# Substitutions in a nanobody modelled against an ACT domain-containing protein

The target is an ACT domain-containing protein from an Actinomycetota bacterium.

Target sequence: MREFTVTLANRPGQLAQLAKLLADHGVHLESLAAVALDGESIVRFLPQEPGLARRALDEAGLHYEEHPVLDTFVHGNTDALVELTEQLARAGVNIESMYLLHTNAEGRHFALIVDDTEAARSTLGT

Starting nanobody, numbered sequentially along the chain: QVQLVESGGGLVQVGGSLRLSCVVSGSTFSRLGAGWYRQAPGKRREMVADINVFGDTKYAGSVKGRFTISRDNAKKTSYLQMNNVKPEDTGVYYCRLASGGDYWGQGTQVTVSS

The predicted pose of the binder on its target:
């Protein structure tokens, strides 16, 4: 799984154009976040089809970044976020992006982008 | 089969203007980023201008403020408007479409004379 980051002009319809581009290439999204900042829109998303997403963006002439994603499941209820974030902090790992993907009775499924993937894998046991 | 045909090249005086066109056939032009590159004798081909499918543009520093790229999806055409041309703008200009292997035109000569 990979995170894609695309910077768009902060104009009406820009996110709609990106969403249509991805859909037209058969890209399904696990998650997406769009944040406006000083005339730009920063869009981060987790495609189910990273290769199709890459092709769609390359063909459109869009610039983007890709980051590896750590997929982790934390047992428990509301404490799951606290436990996960404290564990990473003790390991000296900085969280660059984080997604809550799924919640069930057993716990919470997170997707993480971190500054030190190997340290995070080691501490999380993944 | 994708074809790119450049036109509008030729001789232009220093400080003058020229408009290059690239007509595209055999593709879904509106779904592809477009660009213009140039090559002077003995030099590598360099990017001049790019335009993505959303209309956002990028320019080489040497042409910024003088050249304008645009696109007309209905006509499957990209344009390079060259204003205030300089001798260093002389070269063969190629249009490009983004794809897995990129598509290129045959090139059109632009010669800037004093």
């Amino acid at each position: 799984m990979r995170e894609f980051t695309v910077t768009l002009a902060n104009r009406p319809g820009q996110l709609a154009q990106l969403a249509k581009l991805l859909a037209d290439h058969g890209v399904h999204l696990e998650s997406l976040a769009a944040v406006a900042l000083d005339g730009e829109s920063i869009v981060r998303f987790l495609p189910q089809e990273p290769g199709l997403a890459r092709r769609a963006l390359d063909e459109a002439g869009l610039h983007y970044e890709e980051h590896p994603v750590l997929d982790t499941f934390v047992h428990g209820n509301t404490d799951a976020l606290v436990e996960l974030t404290e564990q990473l902090a003790r390991a000296g790992v900085n969280i660059e992006s984080m997604y809550l993907l799924h919640t069930n009775a057993e716990g919470r499924h997170f997707a993480l982008i971190v500054d030190d993937t190997e340290a995070a894998r080691s501490t999380l046991g993944t | 089969q994708v074809q790119l045909v450049e036109s509008g090249g030729g001789l232009v005086q220093v400080g003058g203007s020229l408009r290059l066109s690239c007509v595209v056939s055999g593709s879904t032009f509106s779904r592809l980023g477009a660009g213009w590159y140039r090559q002077a004798p003995g030099k590598r081909r360099e990017m001049v201008a790019d335009i993505n499918v959303f209309g956002d543009t990028k320019y080489a520093g040497s042409v910024k403020g003088r050249f304008t790229i645009s696109r007309d999806n209905a006509k499957k055409t990209s344009y390079l408007q060259m204003n205030n041309v300089k001798p260093e703008d002389t070269g063969v200009y190629y249009c490009r479409l983004a794809s897995g292997g990129d598509y290129w035109g045959q090139g059109t000569q632009v010669t800037v004379s004093s």

All structures and binding outcomes described here come from computation, not measurement.

## Trial 1: L32V

Leu32, in the binder's CDR1, rests against Glu59 on a target helix. With valine in its place, the nanobody is predicted to bind more weakly. No reliable bound arrangement emerges, possibly because a side chain branched so near the backbone fits poorly here. The starting design remains the running best.

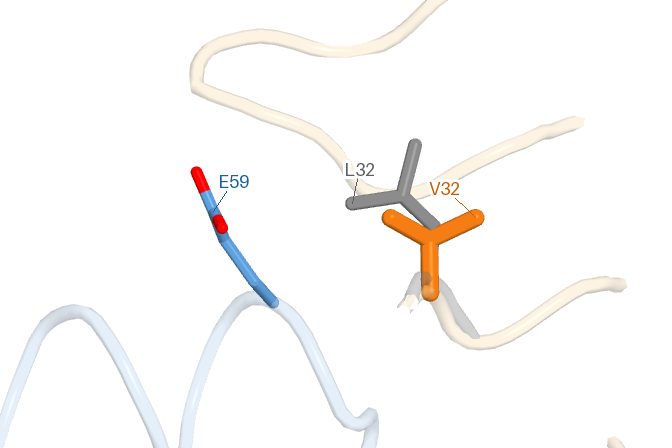
L32V beside target Glu59, with the old side chain in gray, the new one in orange and target residues in blue. Throughout, dashed lines are the polar contacts of just the one model drawn; the text counts only contacts that most of the models share.

## Trial 2: F54R/S99T

The binder's Phe54, in CDR2, lies against target Leu8, Gln17, Leu18 and Leu62, while its Ser99, in CDR3, only grazes target Glu59. Predicted affinity falls, and the pair is dropped. The model cannot place this variant with confidence. A charged arginine among three leucines is the likelier cause, although the substitutions are not tested separately.

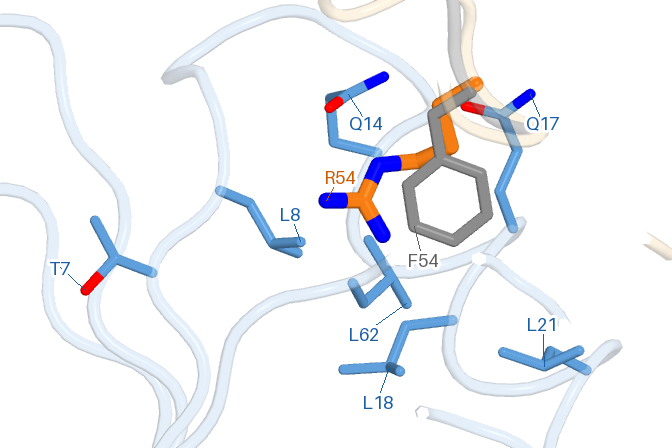
F54R laid onto the earlier design's pose, near target Leu8, Gln17, Leu18 and Leu62.

## Trial 3: R31N/V53A

In CDR1, the binder's Arg31 brushes target Asp24, Glu59 and Ala60. In CDR2, its Val53 packs against target Ala60, and their backbones share a hydrogen bond. The modelled interaction gets stronger, making this the running best.

Asn31 makes only light contacts. Ala53 keeps both interactions with Ala60 and adds a hydrogen bond from its backbone to target Gln17. Elsewhere, binder Asn52 bonds to the backbone of target Gly61, the backbone of binder Gly100 bonds to target Glu59, and binder Phe54 reaches target Gln14. A salt bridge (binder Asp56 to target Arg11) and a hydrogen bond (binder Lys58 to target His63) disappear. The smaller residues may let the loops settle differently, but neither can be credited alone.

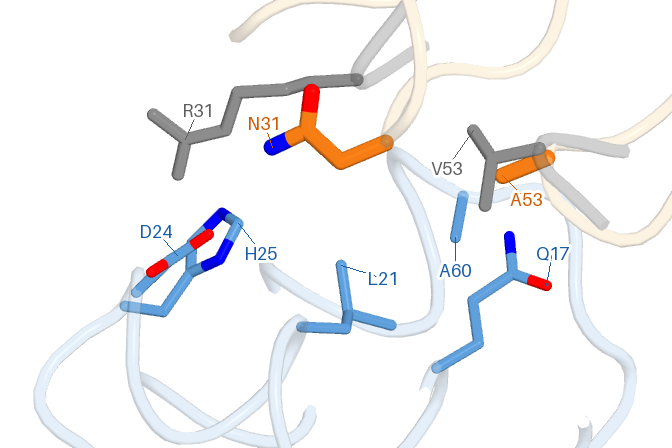
R31N/V53A with target Gln17, Leu21, Asp24, His25 and Ala60.

## Trial 4: A98K

Ala98, in the binder's CDR3, sits against target Glu59. Predicted affinity is essentially unchanged, so the substitution is not kept. Lysine forms a hydrogen bond to the backbone of target Asp58 but no salt bridge to either acidic residue, apparently exchanging one modest contact for another.

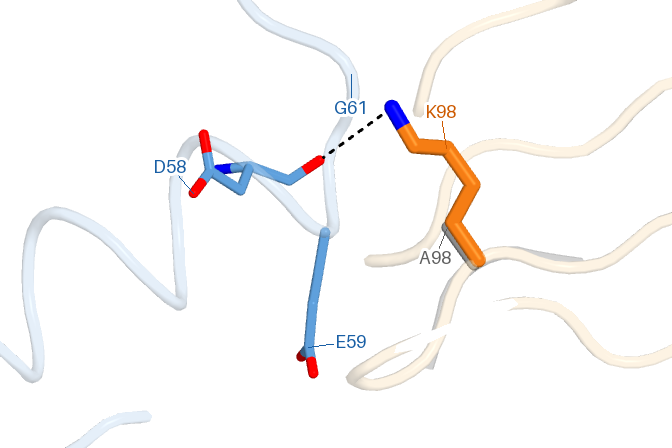
A98K near target Asp58, Glu59 and Gly61.

## Trial 5: A53M/F54T

The binder's Ala53 hydrogen-bonds through its backbone to target Gln17 and Ala60, and its Phe54 covers target Leu8, Gln14, Gln17, Leu18 and Leu62. The variant is predicted to bind more weakly and is set aside. Met53 preserves those bonds and extends to target Leu21, but Thr54 touches only Gln14. Uncovering the leucines plausibly costs more than methionine can recover.

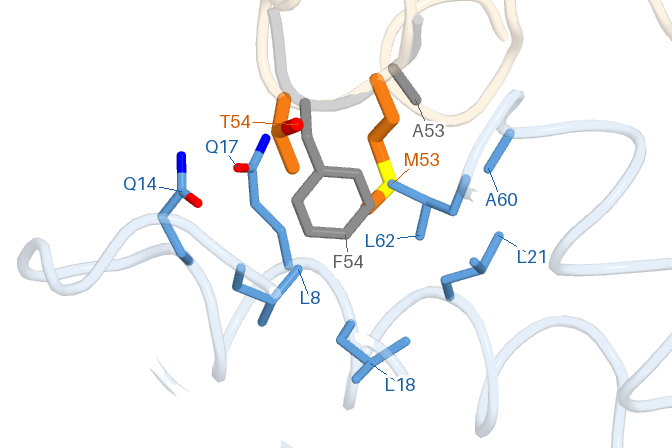
A53M/F54T among target Leu8, Gln14, Gln17, Leu18, Leu21, Ala60 and Leu62.

## Trial 6: A53G

This substitution removes the methyl group of binder Ala53, a residue that packs against target Ala60. Predicted affinity falls sharply, and alanine stays. No dependable pose is found. Glycine could in principle make the same backbone hydrogen bonds, so lost packing and a more flexible CDR2 are the probable explanations.

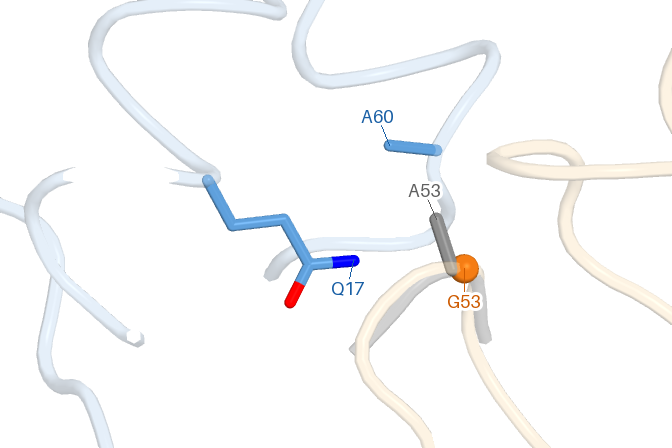
A53G with target Gln17 and Ala60.

## Trial 7: G33A/A98K

The binder's Gly33, in CDR1, shares a backbone hydrogen bond with target Glu59, which binder Ala98 also contacts. Together the substitutions are predicted to give tighter binding, and both enter the running best.

Ala33 retains the backbone bond, and Lys98 only skims target Asp58 and Glu59. Binder Asn31 now packs against target Leu21 and hydrogen-bonds to target Asp24. Since A98K alone made no difference, Ala33 is the likelier contributor, perhaps by steadying CDR1, though a joint effect remains possible.

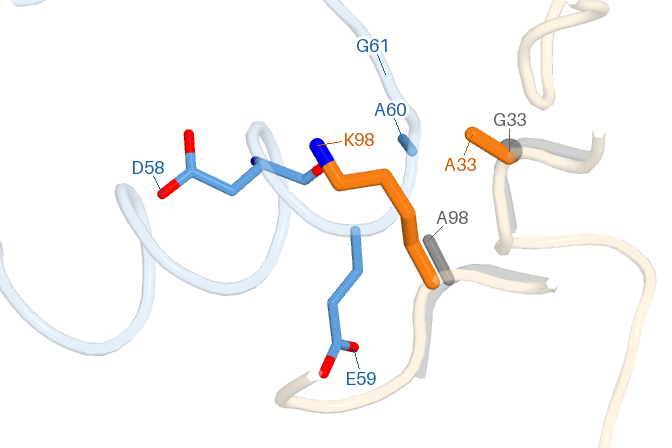
G33A/A98K beside target Asp58, Glu59, Ala60 and Gly61.

## Trial 8: N52Y/F54S

In CDR2, the binder's Asn52 lies against Gly61 in a target loop, and its Phe54 covers the target's leucine patch. The modelled interaction gets much weaker, and neither substitution is retained. The variant has no well-defined position on the target. Tyrosine may crowd the loop while serine leaves the patch bare, but the two effects cannot be separated.

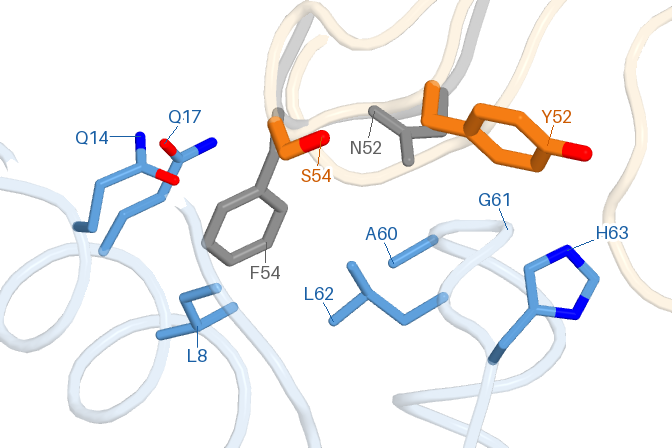
N52Y/F54S laid onto the earlier design's pose, near target Leu8, Gln17, Gly61, Leu62 and His63.

## Trial 9: A33G/F54H

Binder Ala33, backbone-bonded to target Glu59, reverts to glycine, and histidine replaces the phenylalanine on the target's leucines. A large fall in predicted affinity leaves the running best as it is. The model settles on no convincing complex. Histidine is aromatic but smaller and more polar than phenylalanine, and the reversion may also loosen CDR1.

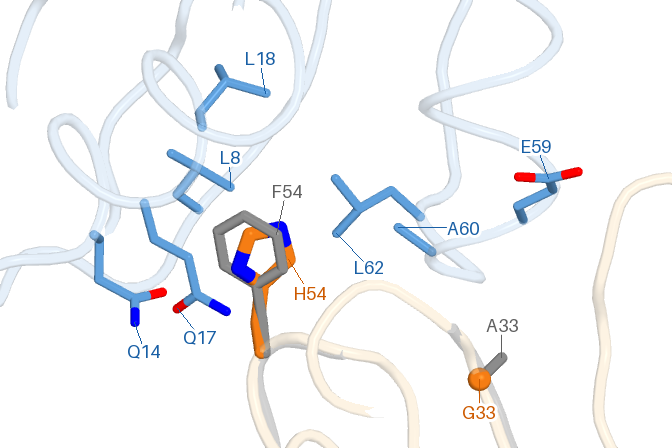
A33G/F54H laid onto the earlier design's pose, near target Leu8, Leu18, Glu59 and Leu62.

## Trial 10: N31R/L32S

The binder's Asn31 contacts target Leu21 and Asp24, and its Leu32 rests on target Glu59. The variant is predicted to bind about as tightly as the running best, which it does not replace.

Arg31 packs against target His25 and forms a salt bridge with Glu59, which Ser32 scarcely reaches. Binder Lys98 closes onto Glu59, while binder Phe54 loses target Gln14. These gains and losses may cancel. Leucine at 32 appears dispensable, at least next to arginine.

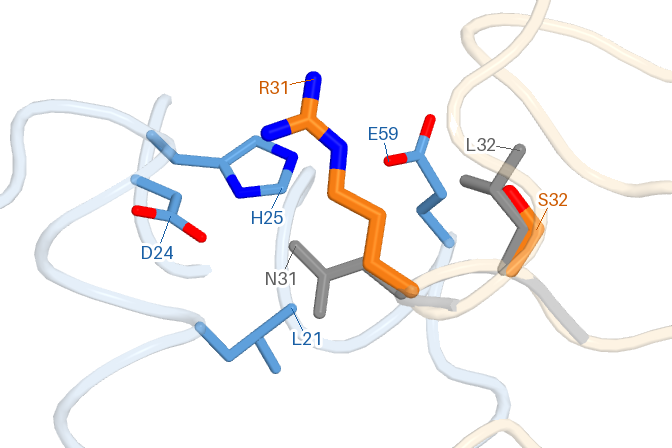
N31R/L32S with target Leu21, Asp24, His25 and Glu59.

## Trial 11: L32Y/A53M

Larger residues replace binder Leu32 and Ala53, which pack against target Glu59 and Ala60, respectively. This variant is predicted to bind far more weakly and is discarded.

Tyr32 still contacts Glu59, and Met53 spreads over target Gln17, Leu21, Ala60 and Leu62, but its backbone bond to Gln17 is gone. Binder Asn31 also loses target Leu21, and binder Phe54 loses target Leu18. The combined bulk seems to displace neighboring contacts, since methionine kept the Gln17 bond in trial 5.

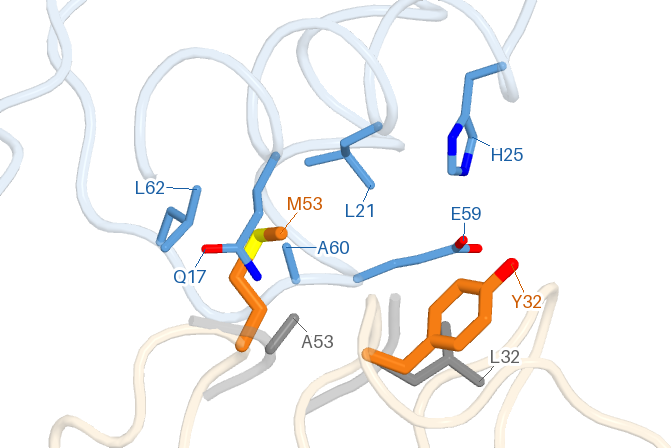
L32Y/A53M among target Gln17, Leu21, His25, Glu59, Ala60 and Leu62.

## Trial 12: K98N

The binder's Lys98 makes only glancing contact with target Asp58 and Glu59. Predicted affinity holds steady, and lysine is retained. Asn98 hydrogen-bonds to the backbone of Asp58, and the result suggests that a positive charge contributes little here despite the acidic surroundings.

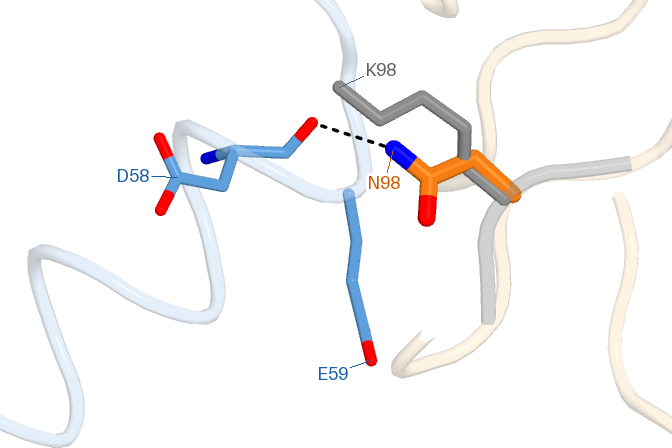
K98N beside target Asp58 and Glu59.

## Trial 13: L32H/F54E

Histidine replaces binder Leu32 next to target Glu59, and glutamate replaces binder Phe54 on the leucine patch. The modelled interaction becomes much weaker, so the pair is dropped. No trustworthy pose results. Burying a carboxylate among leucines is expected to be costly, though His32 may also contribute.

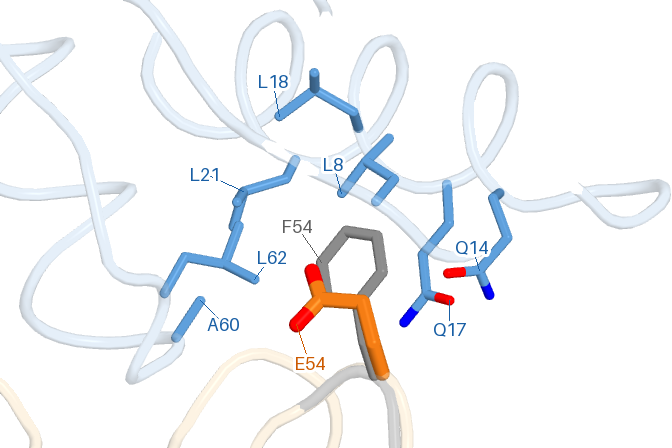
F54E laid onto the earlier design's pose, near target Leu8, Gln17, Leu18 and Leu62.

## Trial 14: F54N

Here the only residue changed is binder Phe54, which contacts target Leu8, Gln14, Gln17, Leu18 and Leu62. Predicted affinity falls steeply, and phenylalanine stays. The bound arrangement becomes uncertain. A small polar amide probably cannot replace the ring's hydrophobic packing, a reading consistent with every earlier substitution at this position.

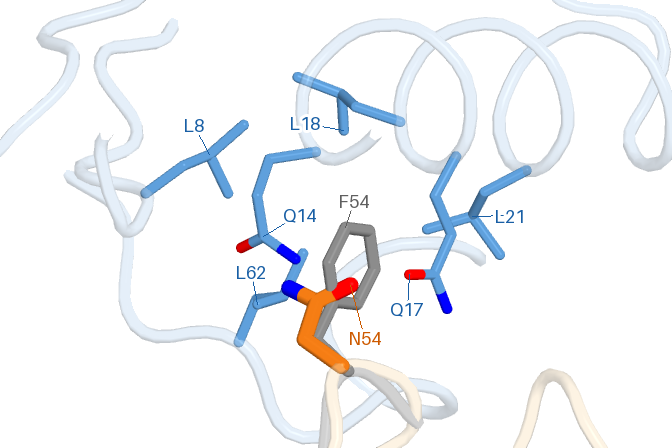
F54N laid onto the earlier design's pose, near target Leu8, Gln14, Gln17, Leu18 and Leu62.

## Trial 15: N31Y

The binder's Asn31 packs against target Leu21 and hydrogen-bonds to target Asp24. With tyrosine, the modelled interaction is about as strong as before, and the running best stands. Tyr31 keeps both interactions and adds packing against target Asp24 and His25. The contacts do not explain why this brings no gain.

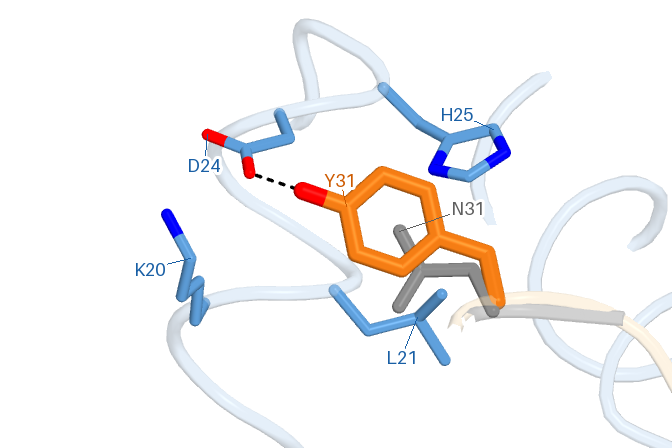
N31Y with target Lys20, Leu21, Asp24 and His25.

## Trial 16: N31H/A53V

Binder Asn31, beside target Leu21 and Asp24, becomes histidine, and binder Ala53, bonded to target Gln17 and Ala60, reverts to valine. Predicted affinity shows no real change, and the pair is not adopted. His31 makes the same contacts as Tyr31, and Val53 keeps all those of alanine. The Gln17 bond therefore does not require alanine, and either compact side chain seems to fit.

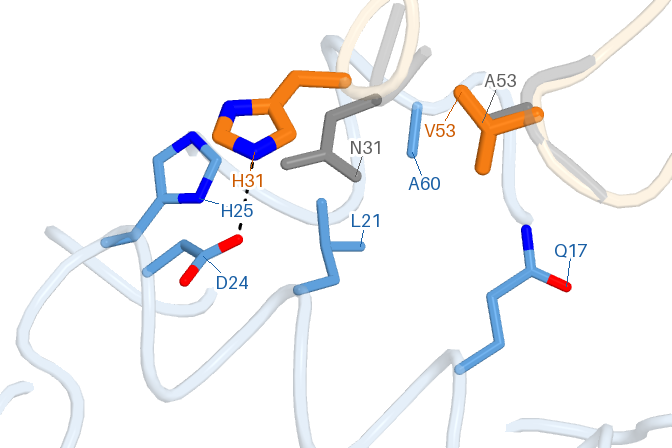
N31H/A53V near target Gln17, Leu21, Asp24, His25 and Ala60.

## Trial 17: N52L

The binder's Asn52 packs against target Gly61 and has, in some models, hydrogen-bonded to its backbone. The leucine variant is predicted to bind much more weakly and is set aside. It cannot be positioned reliably. Leucine is only somewhat larger but has no hydrogen-bonding side chain, suggesting that this site needs a compact polar group.

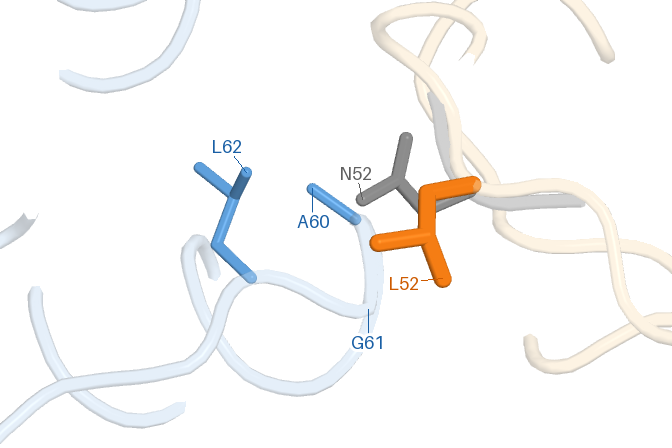
N52L beside target Ala60, Gly61 and Leu62.

## Trial 18: T28I

Thr28, in the binder's CDR1, has no persistent contact with the target. Predicted affinity rises with isoleucine, and the variant becomes the running best. Ile28 packs against target Asp24. Its longer, nonpolar side chain probably reaches a part of that helix that threonine does not, extending the interface.

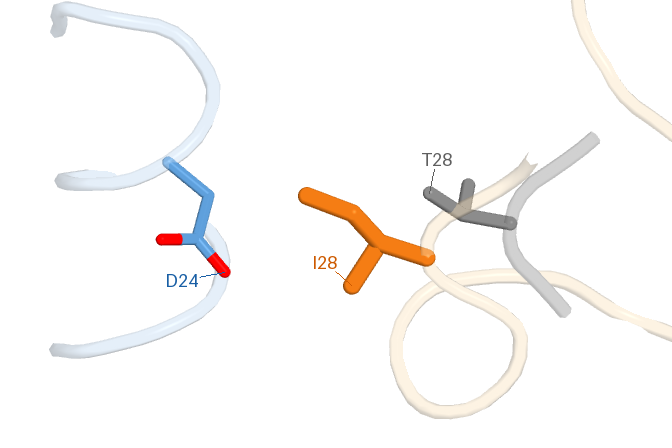
T28I beside target Asp24.

## The final design

The best design overall carries T28I/R31N/G33A/V53A/A98K. It is predicted to bind far more tightly than the starting nanobody, with moderate confidence in the modelled interface.

Final sequence: QVQLVESGGGLVQVGGSLRLSCVVSGSIFSNLAAGWYRQAPGKRREMVADINAFGDTKYAGSVKGRFTISRDNAKKTSYLQMNNVKPEDTGVYYCRLKSGGDYWGQGTQVTVSS

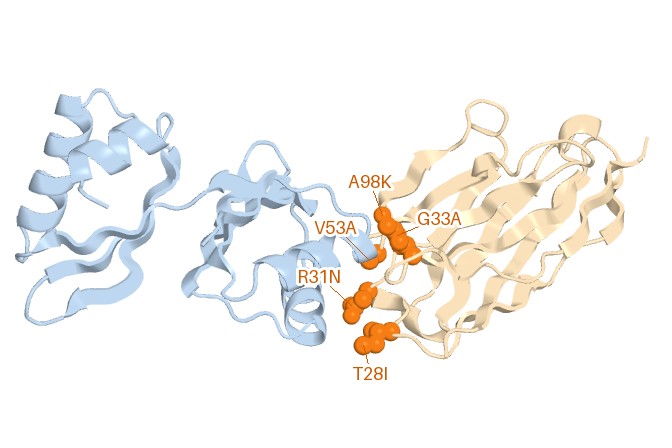
The whole final complex, with the target in pale blue, the binder in pale orange and side chains that differ from the start as orange spheres.

## What the predictions favor for this target

The predictions favor a hydrophobic ring at binder position 54, covering target Leu8, Leu18 and Leu62 alongside Gln14 and Gln17. Every variant that replaces this phenylalanine with a polar or charged residue is predicted to bind more weakly, although only asparagine is tested alone. Next to it, position 52 favors asparagine against the backbone of target Gly61, and position 53 favors alanine or valine against target Ala60.

Binder backbone hydrogen bonds hold the rest of the modelled site: position 53 to target Gln17 and Ala60, and positions 33 and 100 to target Glu59. Alanine appears preferable to glycine at 33, leucine suits 32, and isoleucine at 28 adds packing against target Asp24. Binder positions 31 and 98 accept varied side chains, and extra contacts there do not by themselves raise predicted affinity.

The predictions argue against polar or charged residues at binder position 54, leucine at 52, glycine at 53, valine at 32, and bulky residues at 32 and 53 together.